# Reading a nanobody interface with a BrnT toxin

The target is a bacterial toxin of the BrnT family, and the binder is a nanobody. All structures and binding outcomes here come from computation, not experiment.

Target sequence: MEFDWDEGNRHKNLRHGVHDWEIEEAFGGDSSTRPAASHSRFEEERFVIFGRARTSGKYLRIVYTVREIGGHRFIRPISAVEMRQREKRRYRRRQ

Starting design: QVQLVESGGGLVQAGGSLRLSCAASGFTFSILNMYWYRQAPGKEREWVAAISYSTGHTRYADSVKGRFTISRDNAKNTVYLQMNSLKPEDTAVYYCNVVAMGDFGTSTDYWGQGTQVTVSA

Computed backbone of the complex, before any changes:
């Protein structure tokens, strides 16, 4: 899977102190994914990943969806923030 | 099945240049990120450079900024490290690392065998 970045989501998470490349790193390595609640049945299915940006060290909570473009699936990040302390403790315990 | 083939290492005088290559093959998954690491004798392995497969964004360790350039050719699944202005402290085994995502959202690190770079004073 590759990442789907466009004007709708590129650099959007800088307001949370998170670079797009940090989001990409959080998908590689020791990460965990779960479905996120959908607002309605007409919304795209969302997922949450908890992962660590390897080169900056940030612990990230990322909401994303999967898009199909030309028969290929892409990861589309929607939002990213640093983990809350409770989330970080749980993530670290899993290690 | 998955293979990483590193090349381009060798002996060079301080101030010289080398270009490392890492060809990746056998993947049935999309590559997420590509990295170079190095390990000098008696030291821990350290990160050197990273490139995003999809966007081409690059990042560098402070010790190599301005001297090293990571690049890739996605058609060949190959990552490169151009090393200029080499110093004796750059002497190390250089490792290619590729992170790929599988069908079920799991990711895996793949490592090359390493290529020796020796920079003489």
């Amino acid at each position: 899977m590759e990442f789907d970045w466009d004007e709708g989501n590129r650099h959007k998470n800088l307001r949370h102190g998170v670079h797009d490349w940090e989001i990409e790193e959080a998908f590689g390595g020791d990460s965990s994914t779960r479905p996120a609640a959908s607002h309605s049945r007409f919304e795209e299915e969302r997922f949450v990943i908890f992962g660590r940006a390897r080169t900056s060290g940030k612990y990230l909570r990322i909401v994303y969806t999967v898009r199909e473009i030309g028969g290929h699936r892409f990861i589309r990040p929607i939002s990213a923030v640093e983990m809350r302390q409770r989330e970080k403790r749980r993530y670290r315990r899993r290690q | 099945q998955v293979q990483l083939v590193e090349s381009g290492g060798g002996l060079v005088q301080a101030g010289g240049s080398l270009r490392l290559s890492c060809a990746a093959s056998g993947f049935t998954f999309s590559i997420l990120n590509m990295y170079w690491y190095r390990q000098a004798p008696g030291k821990e392995r350290e990160w050197v450079a990273a490139i995003s497969y999809s966007t081409g964004h690059t990042r560098y360790a402070d010790s190599v900024k301005g001297r090293f350039t990571i690049s890739r050719d996605n058609a060949k699944n190959t990552v490169y490290l151009q090393m200029n202005s080499l110093k004796p402290e750059d002497t190390a085994v250089y490792y290619c690392n590729v992170v790929a995502m599988g069908d079920f959202g799991t990711s895996t690190d793949y490592w090359g065998q390493g290529t020796q770079v020796t920079v003489s004073a």

Numbering runs sequentially along each chain, without an antibody scheme. The binder's CDR1 lies against target Met1, Phe3, Glu24, Phe27 and Arg54. CDR2 meets target Trp5 and the helical residues Trp21, Glu24 and Glu25. CDR3 covers target Phe27 through Gly29, Ile75 and Arg54, while framework residues touch target Arg54 and Thr55.

Each candidate carries substitutions in the binder and is compared with the reference, the best design so far.

## 1. Asp103 to Leu

What does Asp103 to Leu in CDR3 do to binding?

Prediction: Binding is unaltered. The aspartate only grazes target Arg73, whereas leucine packs against target Met1. This new nonpolar contact brings no clear benefit, and the starting design remains the reference.

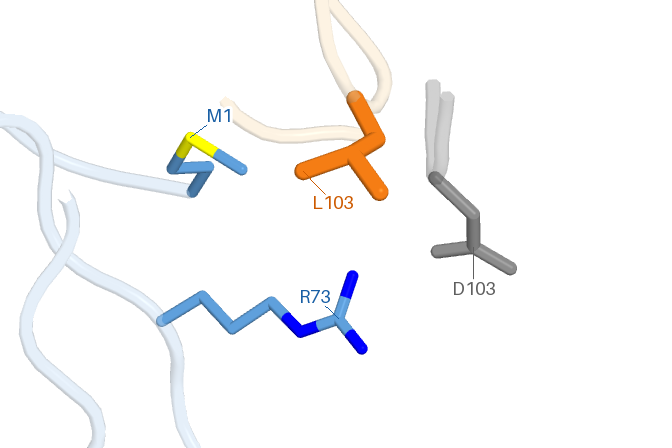
Asp103 to Leu near Met1 and Arg73, with the old side chain gray, the new one orange and target residues blue. These views use one predicted model apiece and draw its polar contacts as dashes; the discussion ignores those that don't recur across predictions.

## 2. Ile31 to Arg, Asp109 to Glu

Do Ile31 to Arg in CDR1 and Asp109 to Glu in CDR3 weaken the interaction?

Prediction: Yes, greatly. Ile31 only brushes target Met1, while Asp109 forms a salt bridge with target Arg54. Glutamate's extra length might upset that bridge, but the candidate has no reliable pose, and either substitution could be responsible.

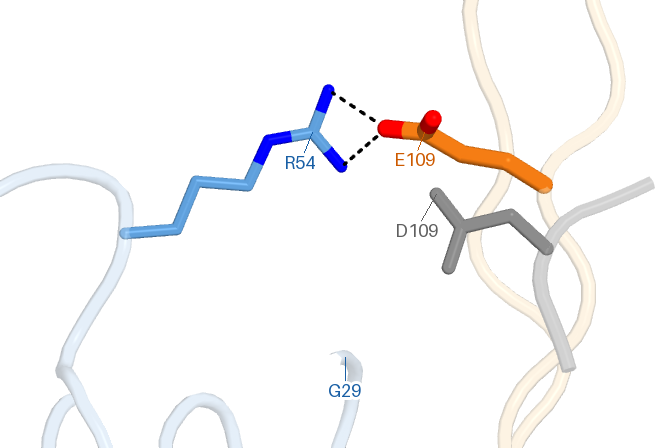
Asp109 to Glu with target Gly29 and Arg54.

## 3. Tyr35 to Pro

Is Tyr35 to Pro in CDR1 an upgrade?

Prediction: No, it is a steep downgrade. Tyrosine rests against target Arg54, and with proline no dependable complex emerges. Proline removes the aromatic ring and may also distort the binder's backbone.

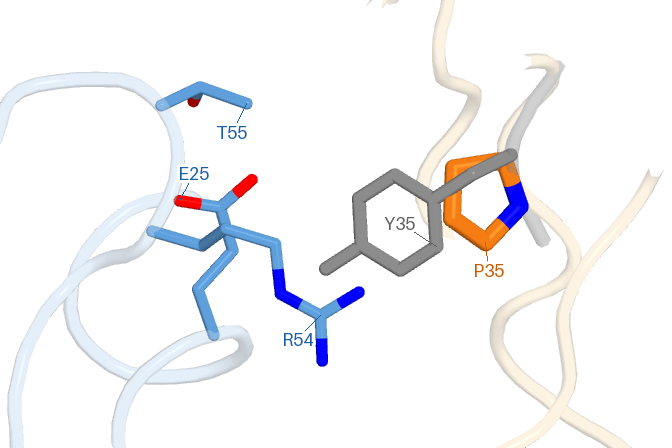
Tyr35 to Pro, laid onto the earlier design's pose, with target Glu25, Arg54 and Thr55.

## 4. Tyr35 to Trp

Would Tyr35 to Trp mature affinity?

Prediction: No, it erodes affinity. Tryptophan offers a larger ring to target Arg54, yet the pose is again uncertain. Aromaticity alone seems insufficient, so tyrosine's shape or hydroxyl may matter.

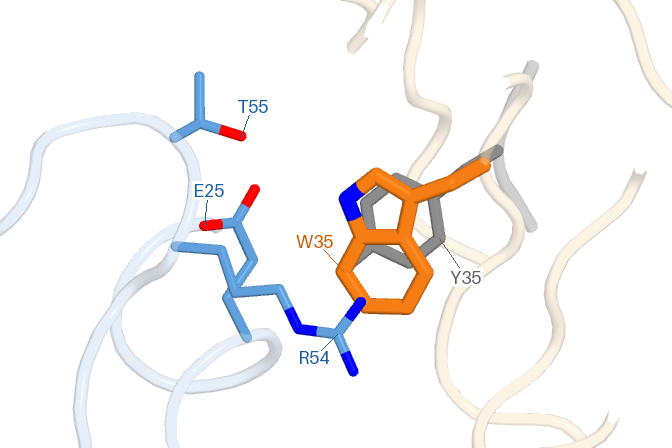
Tyr35 to Trp with target Glu25, Arg54 and Thr55.

## 5. Ile31 to Phe, Asp103 to Arg

Do Ile31 to Phe and Asp103 to Arg reduce affinity?

Prediction: No, affinity seems steady. Both original residues are peripheral. Phe31 finds no lasting contact, and Arg103 hydrogen-bonds to target Arg73 through its own backbone. Position 103 appears tolerant, accepting acidic, nonpolar and basic side chains.

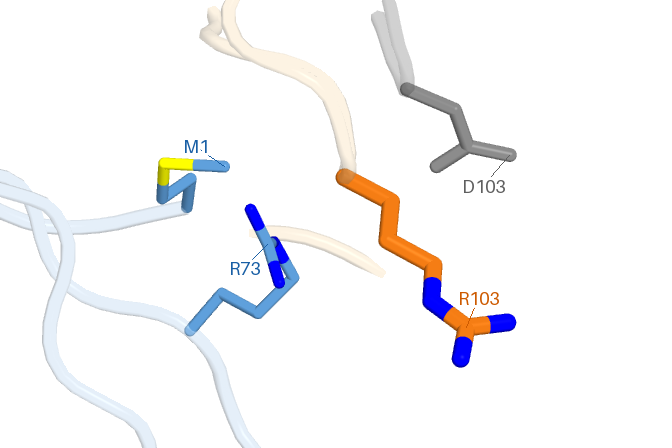
Asp103 to Arg with target Met1 and Arg73.

## 6. Ser30 to Met

What does Ser30 to Met in CDR1 mean for binding?

Prediction: Binding stays about the same. Serine touches target Met1 and hydrogen-bonds to its backbone. Methionine gives up that bond but spreads across target Met1, Glu2 and Phe3, apparently an even trade.

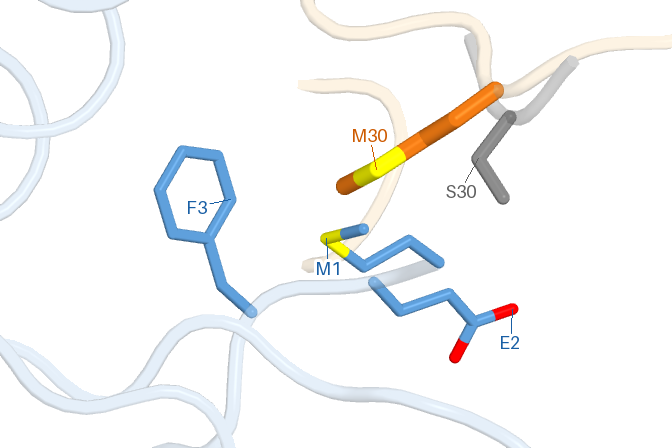
Ser30 to Met with target Met1, Glu2 and Phe3.

## 7. Ser54 to Ile, Ser107 to Trp

Do Ser54 to Ile in CDR2 and Ser107 to Trp in CDR3 loosen the interaction?

Prediction: Yes, severely. Ser54 hydrogen-bonds to target Glu24, and Ser107 sits against target Gly28 while bonding to the Gly29 backbone. Losing the hydroxyls and adding bulk could both hurt, but the model settles on no trustworthy pose, and their effects cannot be separated.

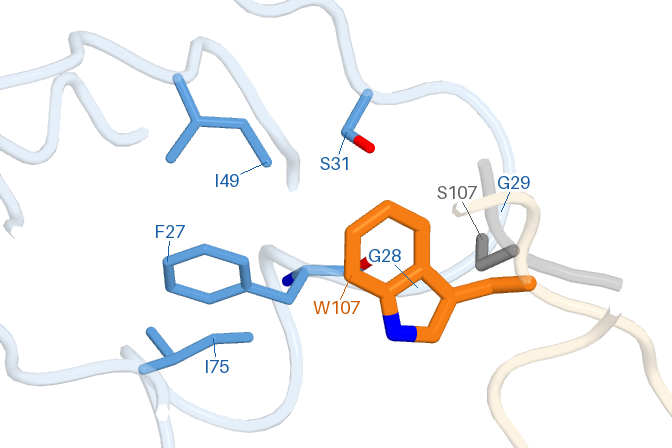
Ser107 to Trp with target residues including Phe27, Gly28 and Gly29.

## 8. Asn33 to Leu

Is Asn33 to Leu in CDR1 an upgrade?

Prediction: Yes, it is an upgrade. Asparagine hydrogen-bonds to the backbone of target Glu24, while leucine packs against Glu24 and Glu25. Glutamates have nonpolar stems, which leucine plausibly covers.

Nearby, binder Ser30 loses its bond to target Met1 but reaches Glu2, and binder Leu32 leaves target Phe27. This candidate becomes the reference.

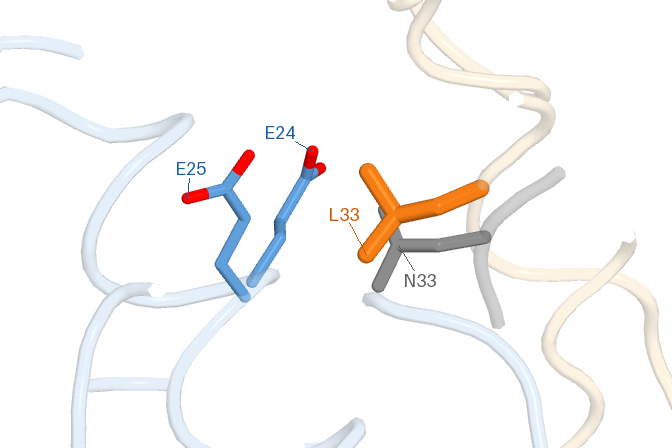
Asn33 to Leu with target Glu24 and Glu25.

## 9. Met101 to Leu

Would Met101 to Leu in CDR3 mature affinity?

Prediction: No, affinity stays flat. Both residues share a backbone hydrogen bond with target Met1 and touch target Ile75. Leucine trades packing on target Phe27 for Met1, and binder Leu33 slips off target Glu24. The substitution is not kept.

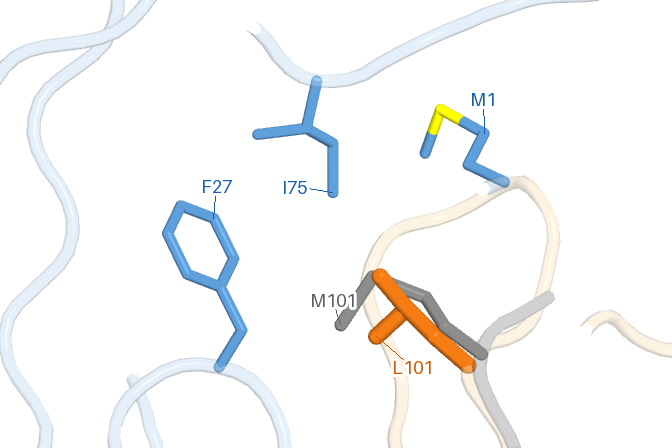
Met101 to Leu with target Met1, Phe27 and Ile75.

## 10. Ser54 to Tyr, Ser107 to Thr

Do Ser54 to Tyr and Ser107 to Thr reduce affinity?

Prediction: Yes, affinity seems to fall sharply. Ser54 now only skims target Trp5 and Glu24, and tyrosine reaches Glu2 and Phe3 instead. Thr107 still touches target Gly28 but lacks serine's hydrogen bonds to the Phe27 and Gly28 backbone. That loss may matter, though this pair cannot establish it.

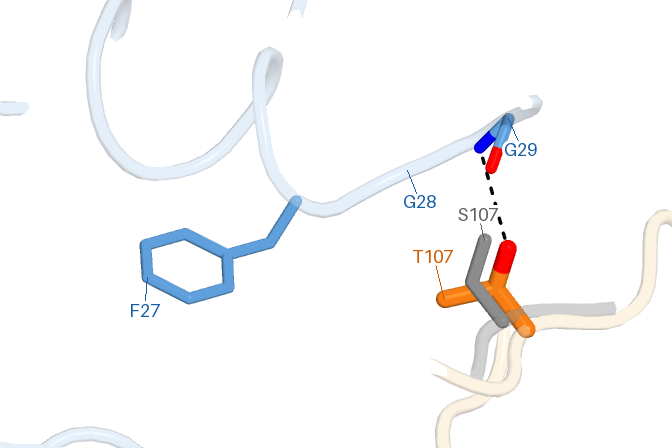
Ser107 to Thr with target Phe27, Gly28 and Gly29.

## 11. Leu32 to Phe, Ser52 to Asn

How do Leu32 to Phe in CDR1 and Ser52 to Asn in CDR2 affect binding?

Prediction: Binding is reduced. Phe32 keeps leucine's contact with target Phe3 and adds Glu24 and Gly28, while Asn52 preserves the hydrogen bond to target Glu24. However, binder Ser30 loses target Met1 and Glu2, and binder Leu33 loses Glu24. The larger side chains may displace their neighbours.

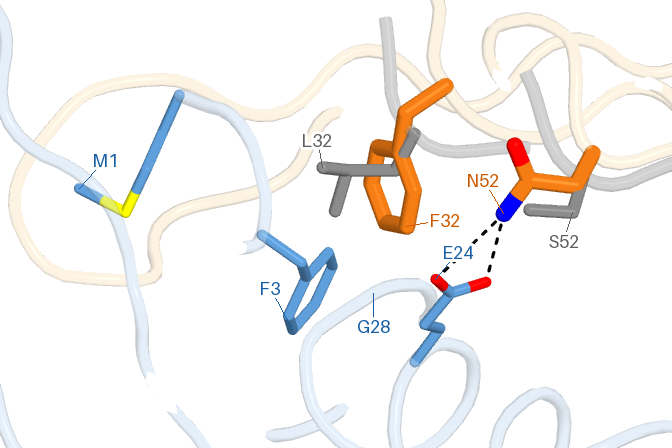
Leu32 to Phe and Ser52 to Asn with target Met1, Phe3, Glu24 and Gly28.

## 12. Arg59 to Asp, Phe104 to His

Do Arg59 to Asp in CDR2 and Phe104 to His in CDR3 weaken the interaction?

Prediction: Yes, by a wide margin. Arg59 lies against target Trp21 and forms a salt bridge with Glu25, whereas Phe104 scarcely meets target Met1. Placing an acid near Glu25 is the likelier problem, but it is not tested alone and the resulting pose is unreliable.

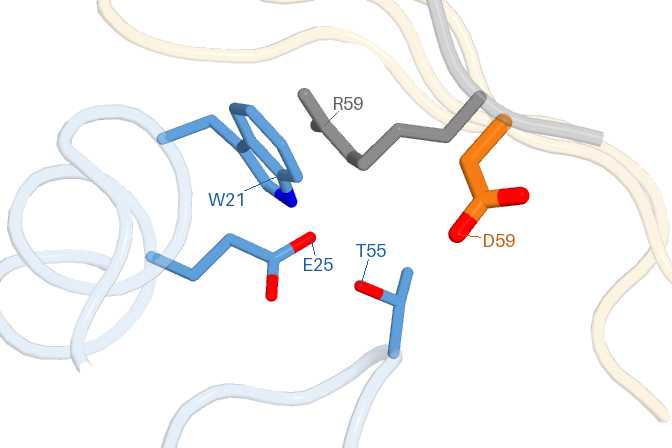
Arg59 to Asp with target Trp21, Glu25 and Thr55.

## 13. Ser54 to Tyr

Is Ser54 to Tyr by itself an upgrade?

Prediction: No, it is a downgrade. Tyrosine replaces serine's faint contacts with packing and a hydrogen bond at target Glu2. Meanwhile, binder Ser30 loses Glu2, and binder Met101 loses its backbone bond to target Met1. The drop is smaller than in candidate 10, suggesting that Thr107 adds a cost there.

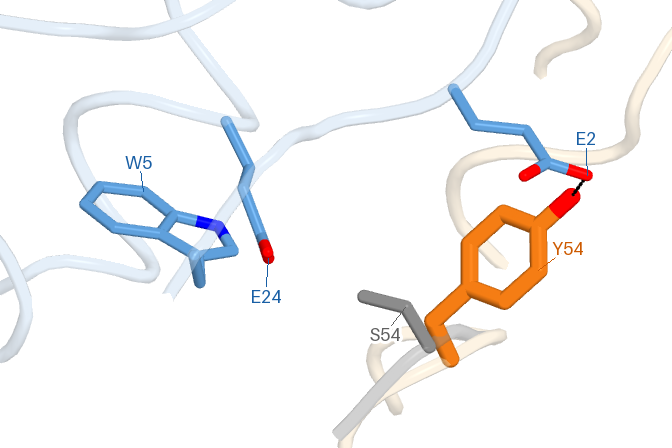
Ser54 to Tyr with target Glu2, Trp5 and Glu24.

## 14. Gly105 to Leu

Would Gly105 to Leu in CDR3 mature affinity?

Prediction: Yes, it matures affinity. Glycine hardly reaches target Met1, while leucine nestles against Met1, Tyr64 and Ile75. Covering this hydrophobic patch probably outweighs binder Met101's lost contact with Ile75. The new reference carries Leu33 and Leu105.

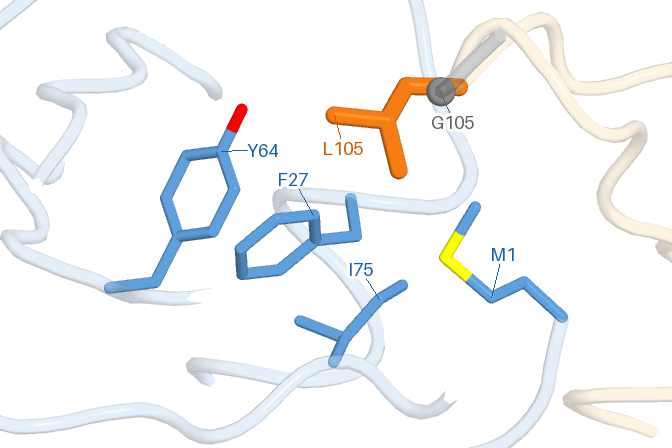
Gly105 to Leu with target Met1, Phe27, Tyr64 and Ile75.

## 15. Leu32 to Ile, Met101 to Leu

Do Leu32 to Ile and Met101 to Leu reduce affinity?

Prediction: No, affinity seems to increase. Ile32 packs on target Phe3 as leucine does. Leu101 retains the backbone bond to target Met1 but drops methionine's contact with Phe27. These contacts do not explain the gain. Leu101 alone is neutral in candidate 9, but that design lacks Leu105, so neither substitution can take sole credit. Both join the reference.

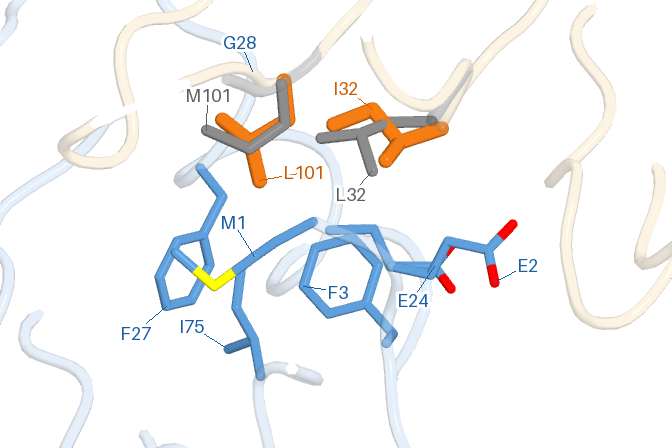
Leu32 to Ile and Met101 to Leu with target residues including Met1, Phe3 and Phe27.

## 16. Ser54 to Arg

What follows for binding from Ser54 to Arg?

Prediction: Binding is essentially unchanged. Serine lightly touches target Phe3, Trp5 and Glu24, while arginine hydrogen-bonds to the Phe3 backbone. Size alone therefore seems not to explain tyrosine's cost here, and arginine's flexibility may help it fit. The reference keeps serine.

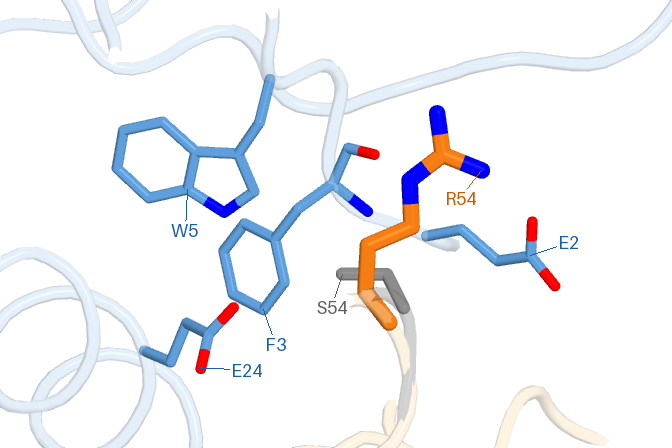
Ser54 to Arg with target Glu2, Phe3, Trp5 and Glu24.

## 17. Tyr35 to Val, Asn97 to Thr

Do Tyr35 to Val in CDR1 and Asn97 to Thr in CDR3 weaken the interaction?

Prediction: Yes, drastically. Tyr35 now hydrogen-bonds to target Glu25 and packs on Glu25, Arg54 and Thr55, while Asn97 bonds to Arg54. Neither replacement holds a steady contact, probably for lack of reach, and binder Ser52 loses its bond to target Glu24. New contacts from binder Ser30 and Arg59 do not compensate.

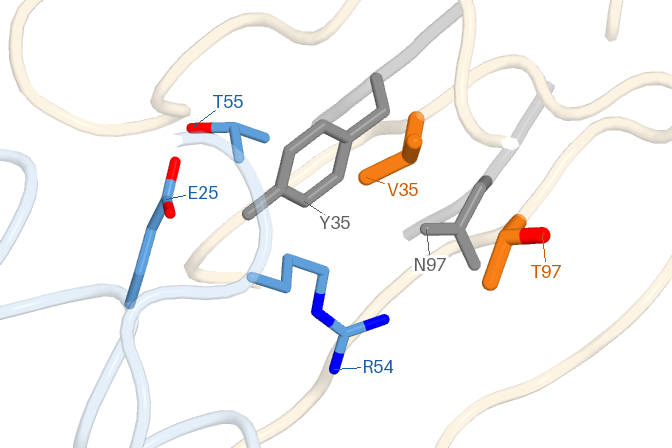
Tyr35 to Val and Asn97 to Thr with target Glu25, Arg54 and Thr55.

## What this target wants

The best design is candidate 15, carrying Ile32, Leu33, Leu101 and Leu105. It has a confidently modelled interface and is predicted to bind far better than the start.

Final design: QVQLVESGGGLVQAGGSLRLSCAASGFTFSIILMYWYRQAPGKEREWVAAISYSTGHTRYADSVKGRFTISRDNAKNTVYLQMNSLKPEDTAVYYCNVVALGDFLTSTDYWGQGTQVTVSA

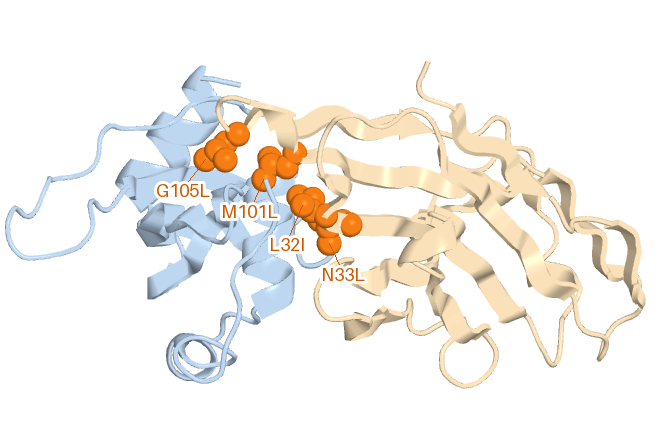
The final complex, with the target pale blue, the binder pale orange and side chains that differ from the start as orange spheres.

The predictions favor aliphatic packing: binder Leu33 against target Glu24 and Glu25, and binder Leu105 against target Met1, Phe27, Tyr64 and Ile75. Ile32 and Leu101 are favored as a pair, meeting target Phe3 and the Met1 backbone respectively.

They also favor keeping the polar contacts. Binder Tyr35, Asn97 and Asp109 surround target Arg54, binder Arg59 pairs with target Glu25, and binder Ser52 bonds to target Glu24. A small hydroxyl side chain at binder position 107 suits the target backbone around Gly28. Apart from Tyr35, the evidence for these residues comes from paired substitutions.

The predictions argue against replacing binder Tyr35 or putting tyrosine at 54 and, less certainly, against an acid at 59 or added bulk at 107. The extra contacts tried at binder positions 30 and 103 bring no predicted gain, and neither do new contacts that come at a neighbour's expense at 32 and 54.